Student: The target is a DUF4326 domain-containing protein from Acaryochloris.

Target sequence: MPTIHIANLRKSRQLQPGVRCDRGTPLGNPFHMFAESERDRCIAAFRVFLYEVAILGNEPSQDLIRRIAEQHKIMPSGSYKPFGRGAMMAALEALGQKSEVTLLGWCHPKPCHCDVIKAFLDWKCPTPQQQTLEVL

Starting minibinder: SESERLKAEFIEIFRRLERMRERARRRRSARRAERHYRVLMAAIERAWYSGDPGRQRLAVRRLRRLARVFERYYRDPRALDEGELRRMRRELRA

In silico complex, binder last:
């Protein structure tokens, strides 16, 4: 199970090792946040999106993204490039195989879709040590 | 305040442009046009998310330019001003 950290791409002048979660990657957030008041809705929308793709097996199409955006009263990002379910799942699986990884985005320390990705991986890949302690 | 006016203008242009783009997507768009749109919009969104008022003013100016080109294109597919789009992309690298 990976130890997962989140960091901000803008805050460091040195090379930041980690996995980028910006809109140019399969782990990018397809939802636009115009103001701080939309942050919680954007995060909730991404949670639904991740569930639809990763759990229910749906293709991350423009139609799916638009439907979820409408349900949460937000807008899709204009710059988002669809990568397909295969690319998105491959990226999530690659994260799950690491012992330690940093998710890189533009929002930390404020909450964002990187927190949703972390929670998903923590749920799907619980550590054996944590499971053992909970039994005791 | 200027911050509130910038937000209102950005949202207005962005929503109008994206609605037109979605309608046009159902009619098939040229791949070149879509690529220009994504590259330029990514820079616009990045500048907007920076939170810096100077970068947000730049984002609004660039969004206005992008909208002028693409709203004409979405009304008439033969009206794509690719020269302006290439100039805008060169300015990103400056």
């Amino acid at each position: 199970m990976p130890t997962i950290h989140i960091a901000n791409l803008r805050k460091s002048r040195q090379l930041q090792p980690g996995v980028r979660c910006d809109r140019g990657t399969p782990l990018g957030n397809p939802f636009h946040m115009f103001a701080e008041s939309e942050r919680d809705r954007c995060i909730a929308a991404f949670r639904v999106f991740l569930y639809e793709v990763a759990i229910l097996g749906n293709e991350p199409s423009q139609d799916l993204i638009r439907r979820i955006a409408e349900q949460h009263k937000i807008m899709p990002s204009g710059s988002y490039k669809p990568f397909g379910r295969g690319a998105m799942m491959a990226a999530l699986e690659a994260l799950g195989q690491k012992s330690e990884v940093t998710l890189l985005g533009w929002c930390h320390p404020k909450p964002c879709h990187c927190d949703v990705i972390k929670a998903f991986l923590d749920w799907k890949c619980p550590t054996p040590q944590q499971q053992t302690l909970e039994v005791l | 305040s200027e911050s509130e006016r910038l937000k209102a203008e950005f949202i207005e242009i962005f929503r109008r442009l994206e609605r037109m783009r979605e309608r046009a997507r159902r009619r098939r768009s040229a791949r070149r046009a879509e690529r220009h749109y994504r590259v330029l919009m990514a820079a616009i969104e990045r500048a907007w998310y920076s939170g810096d008022p100077g970068r947000q003013r730049l984002a609004v100016r660039r969004l206005r330019r992008l909208a002028r080109v693409f709203e004409r294109y979405y009304r008439d597919p033969r009206a794509l001003d690719e020269g302006e789009l290439r100039r805008m992309r060169r300015e990103l690298r400056a």

All structures and binding effects here come from computation, not measurement.

Is the R23A, R26G mutant predicted to enhance binding?

Tutor: Yes, it is. Neither arginine, both in binder helix 1, holds a steady contact, but R26 lies near target R66, so removing it may ease repulsion. Binder R46 also gains contact with target W106, while binder F14 loses target G78. Neither replacement can take sole credit, and both enter the working design.

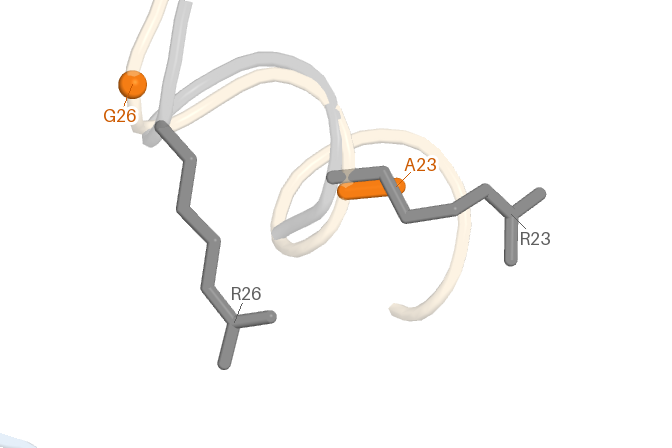
R26G and R23A, with old side chains gray and new ones orange; target residues, blue in these close-ups, are too distant to appear here. The close-ups each come from a single predicted structure, whose polar contacts are dashed; the text counts only contacts that most of the models share.

Student: Does R62F undermine the working design?

Tutor: Yes, it undermines predicted binding severely, leaving no reliable docking arrangement. R62, in binder helix 3, has no lasting target contact, so the interface doesn't explain this. Perhaps phenylalanine disturbs the binder's own fold.

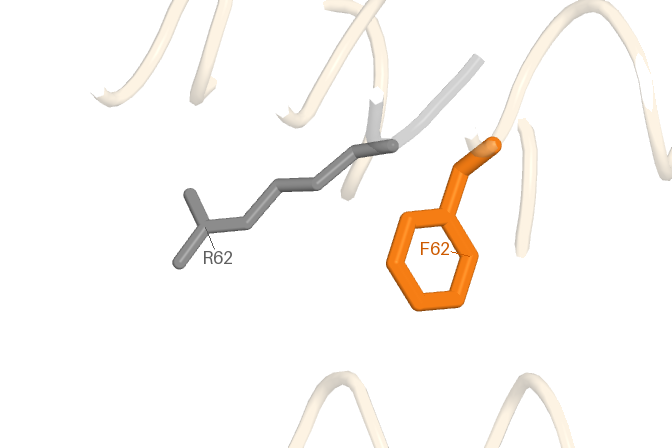
R62F, with no target residue near enough to draw.

Student: How do E45H and S50D affect the favourability of binding?

Tutor: It is predicted to drop sharply, and the binder's placement becomes uncertain. In helix 2, binder E45 forms a salt bridge with target R23, rests against H32, and hydrogen-bonds to S77, S79 and the G78 backbone. Binder S50 only grazes target R10. Losing the carboxylate is the likelier cause, though the replacements come together.

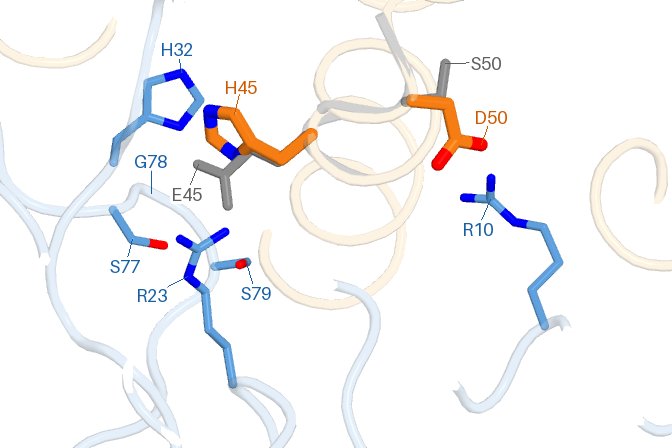
E45H and S50D laid onto the earlier pose, with target R10, R23, H32 and S77 to S79.

Student: True or false: F10Y changes binding very little.

Tutor: False; predicted binding improves. Tyrosine keeps this helix 1 position against target F34 and adds a hydroxyl. Binder K7 now touches F34 and forms a salt bridge with target E38, while binder F14 trades F34 for G78. The gain may come from this resettling of the helix. Y10 joins the working design.

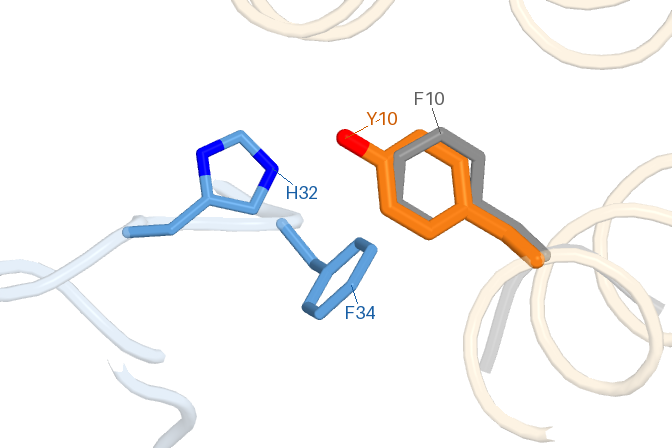
F10Y beside target H32 and F34.

Student: Is R38W with Y49V expected to enhance binding?

Tutor: No, it greatly reduces predicted binding. In helix 2, W38 keeps arginine's contacts with target S79 and K81, adding P82 and a hydrogen bond to the Y80 backbone. But binder Y49 lies against target M33 and hydrogen-bonds to R39, whereas valine only brushes H32 and M33. That lost reach may outweigh anything tryptophan adds.

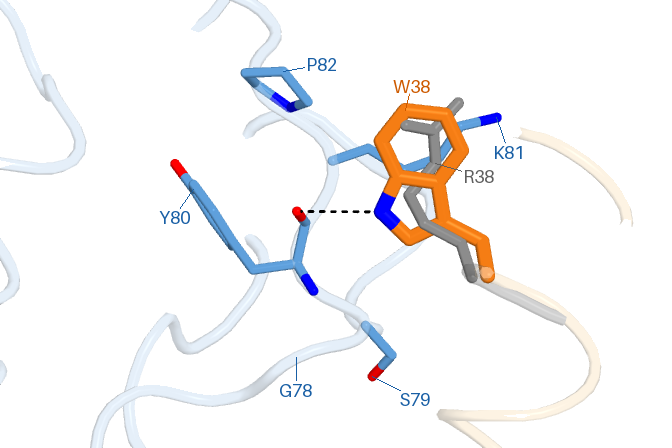
R38W beside target G78 to P82.

Student: Do E18L and A42S undermine the working design?

Tutor: Yes, badly, by prediction. Binder positions 18 and 42 only skim the target before and after, near G78 and S79 respectively. The clearer changes lie elsewhere: binder K7 loses target F34 and E38, and binder F14 shifts from target M75 to H32 and F34. Helix 1 may be seated less well.

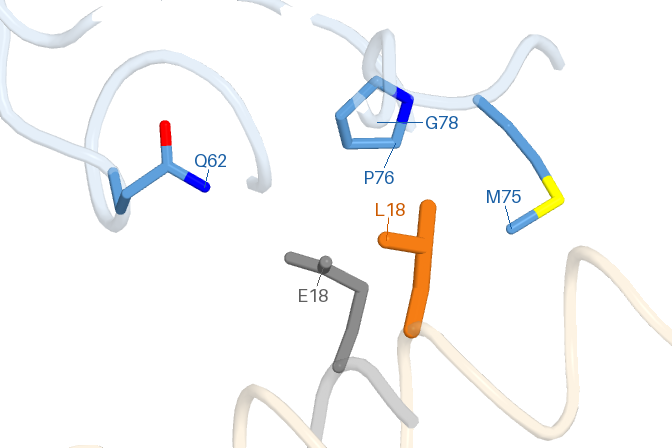
E18L near target Q62, M75, P76 and G78.

Student: How do V39I and A79G affect the favourability of binding?

Tutor: It is essentially unaffected in the prediction. Binder position 39 in helix 2 and position 79 in a loop make no sustained target contact in either form, which probably explains the tolerance. Neither replacement is kept.

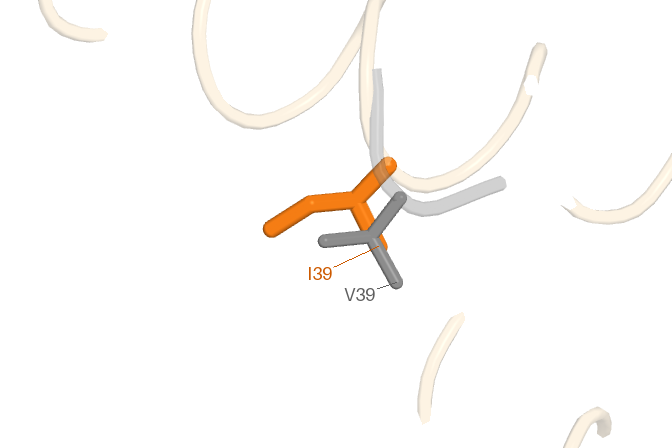
V39I, with no target residue near enough to draw.

Student: True or false: I11H with E18N changes binding very little.

Tutor: False; predicted binding deteriorates greatly, with no dependable pose. Binder I11 sits against target F34 and M75, a greasy patch that polar histidine may suit poorly. Binder E18 only brushes target Q62 and G78, but its replacement could contribute too.

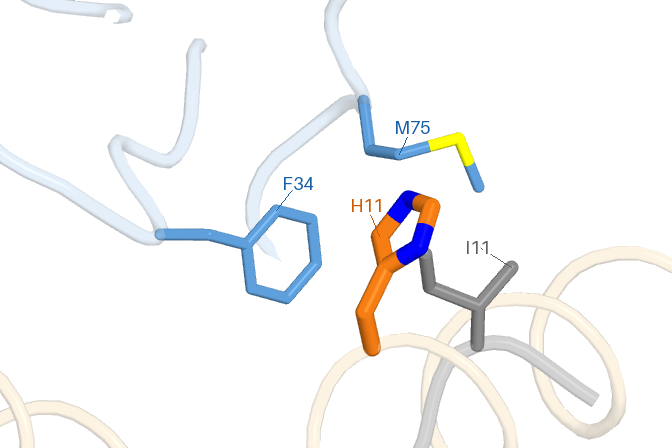
I11H beside target F34 and M75.

Student: Does the I11L, F14M mutant enhance binding?

Tutor: No, modelled binding is much weaker. Binder L11 still meets target F34 and M75. Binder F14, however, lies against M75 and G78, while methionine only skims M75. A new salt bridge from binder E18 to target R66 doesn't rescue the mutant. The ring's broad face probably matters more than hydrophobicity alone.

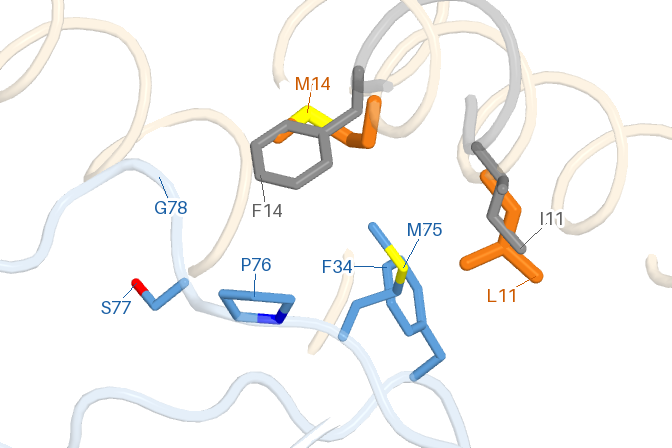
F14M and I11L with target F34 and M75 to G78.

Student: Do M41Y and A42Y undermine the working design?

Tutor: Yes, predicted binding suffers heavily, and no trustworthy pose emerges. In helix 2, binder M41 nestles against target G78 and S79, and A42 just reaches S79. Two bulky rings probably crowd a spot where the target loop runs close to the helix.

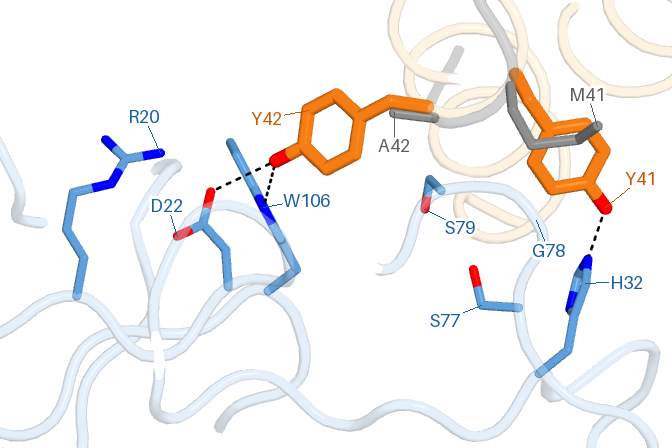
M41Y and A42Y near target R20, D22, H32, S77 to S79 and W106.

Student: How do E18K and E22L affect the favourability of binding?

Tutor: It is expected to fall steeply, with the binder's position unresolved. Binder E22 forms a salt bridge with target R66, although it also sits near the like-charged D63. Leucine cannot make that bridge, and lysine at 18 adds positive charge to the same stretch of helix 1. Either could be responsible.

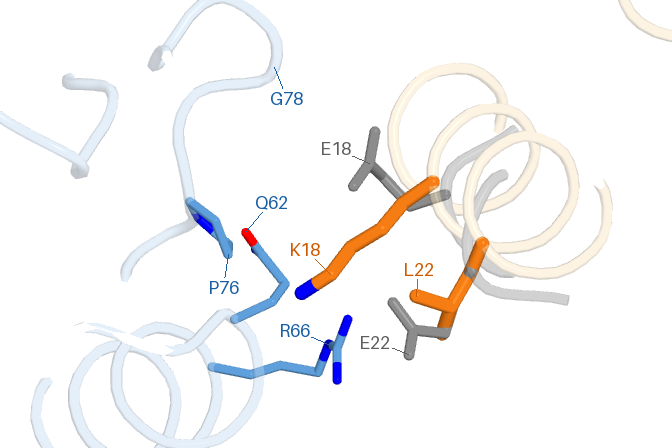
E18K and E22L laid onto the earlier pose, with target Q62, R66, P76 and G78.

Student: True or false: W48F with Y49R changes binding very little.

Tutor: False; binding improves in the prediction. At binder position 48, phenylalanine stays against target F34 but gives up tryptophan's hydrogen bond to its backbone. R49 still reaches target M33, presumably through its long stem, but loses the hydrogen bond to target R39 and approaches the like-charged R23. These contacts don't explain the gain. Both replacements enter the working design.

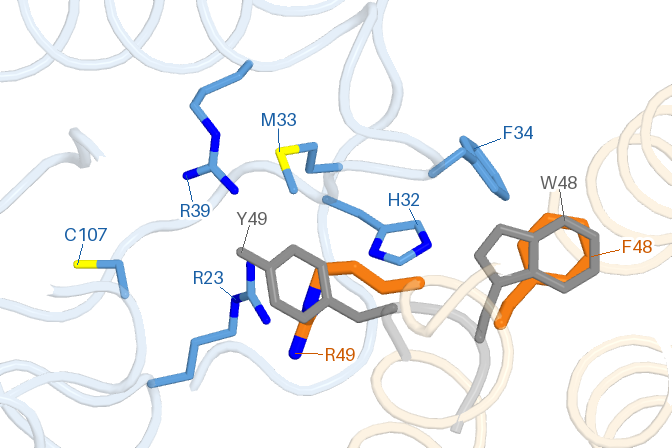
Y49R and W48F with target R23, H32, M33, F34, R39 and C107.

Student: Does F14L with E22D enhance binding?

Tutor: No, it strongly reduces computed binding. Binder F14 now spans target M75, P76 and G78, while leucine reaches only M75. D22 forms a salt bridge with target R66, which E22 now only grazes, but also sits near D63. As with methionine, losing the ring at 14 is a plausible cause, though again it isn't isolated.

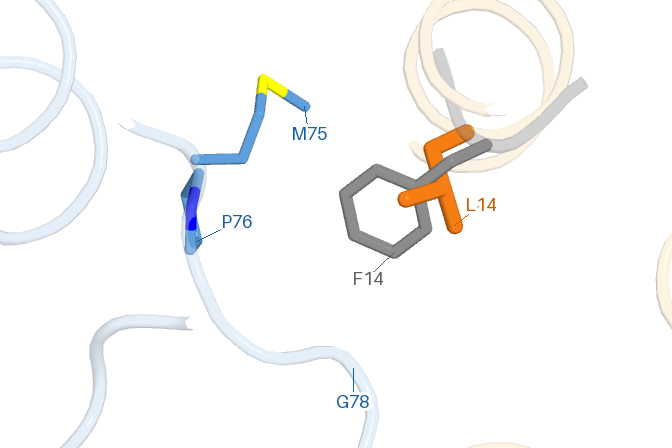
F14L beside target M75, P76 and G78.

Student: Does Y37L undermine the working design?

Tutor: No, it is predicted to keep pace. In helix 2, binder Y37 touches target G78 and leucine doesn't. Binder R21 gains a hydrogen bond to the G78 backbone, which may compensate. The working design keeps Y37.

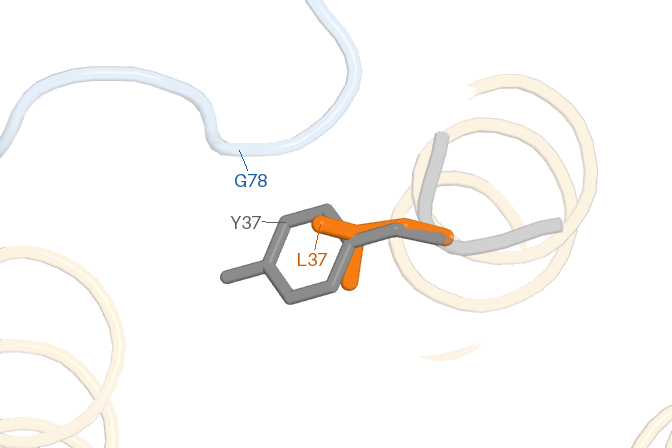
Y37L near target G78.

Student: How do R38A and E45D affect the favourability of binding?

Tutor: It goes down markedly in the prediction, and no pose is convincing. Alanine removes the binder side chain lying along target S79 and K81. Aspartate keeps E45's charge but is one carbon shorter, perhaps too short to join target R23 and the S77 to S79 loop together.

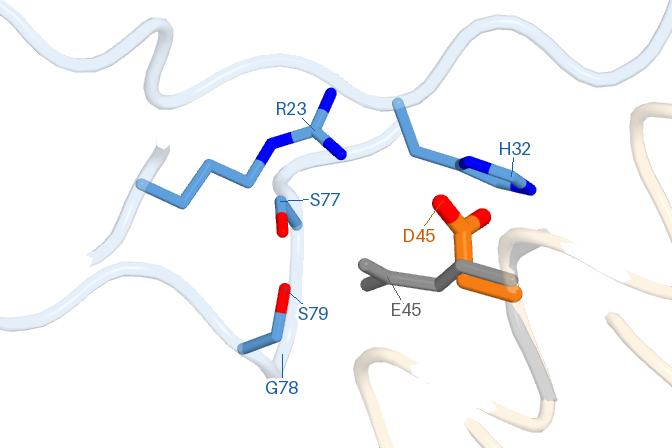
E45D laid onto the earlier pose, with target R23, H32 and S77 to S79.

Student: True or false: R38Y changes binding very little.

Tutor: True, as modelled. Tyrosine keeps the contacts with target S79 and K81 and removes the like-charge pairing with K81. Meanwhile binder F14 loses target P76 and binder Y37 loses G78, possibly cancelling any benefit. Position 38 apparently needs no positive charge, but R38 stays.

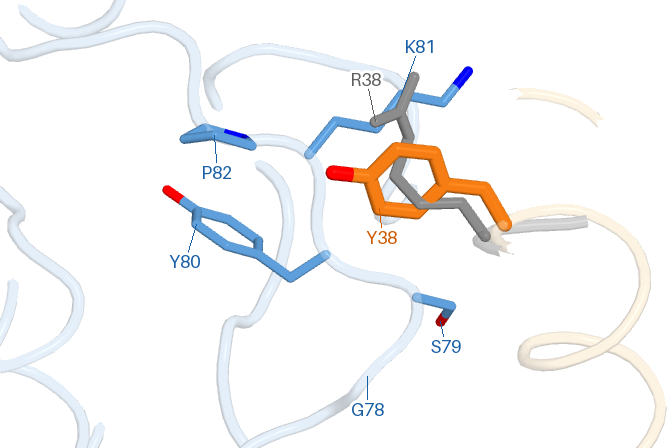
R38Y beside target G78 to P82.

Student: Does E45Q enhance binding?

Tutor: No, predicted binding falls drastically, leaving no credible pose. Glutamine matches glutamate's length, but it cannot form the salt bridge with target R23, and it swaps a hydrogen-bond acceptor for a donor facing the S77 to S79 loop. This lone replacement suggests that the carboxylate itself is needed, consistent with the histidine mutant. The aspartate mutant hints that reach matters too.

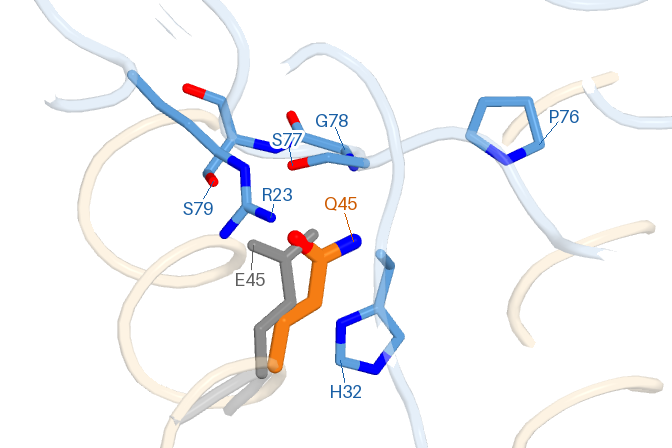
E45Q laid onto the earlier pose, with target R23, H32 and P76 to S79.

Student: Which design comes out best overall?

Tutor: The one carrying F10Y, R23A, R26G, W48F and Y49R. It is predicted to bind far better than the starting design, with a confidently modelled interface.

Its sequence is: SESERLKAEYIEIFRRLERMREAARGRRSARRAERHYRVLMAAIERAFRSGDPGRQRLAVRRLRRLARVFERYYRDPRALDEGELRRMRRELRA

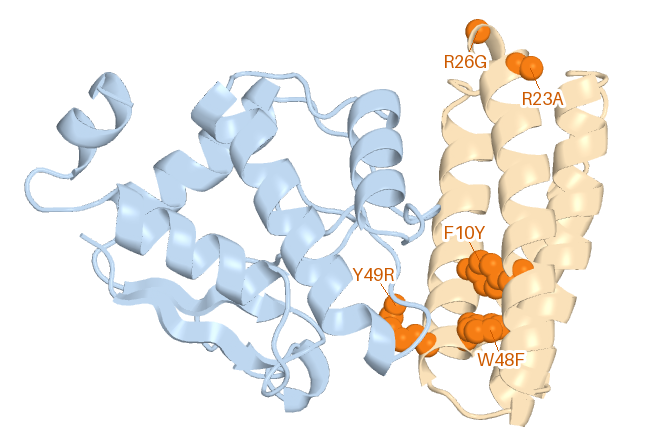
The final complex, with the target pale blue, the binder pale orange and side chains that differ from the start as orange spheres.

Student: What does this target want from a binder?

Tutor: The predictions favor a glutamate at binder position 45, tying target R23 to the S77 to S79 loop. Around it, they favor hydrophobic cover: Y10, I11 and F48 against target F34, and I11 and an aromatic F14 against M75. Binder K7 adds a salt bridge to target E38.

In helix 2, they favor methionine at 41 and a small residue at 42 beside target G78 and S79, arginine or tyrosine at 38 along K81, and a side chain at 49 long enough to reach M33. Position 37 is more forgiving.

They disfavor replacing E45, shrinking positions 14 or 49, a polar residue at 11, crowding 41 and 42, and positive charge near target R66, though all but the first rest on paired replacements. Every mutant altering E18 or E22 also fares poorly, and R62F warns that even a position away from the interface may not be free to change.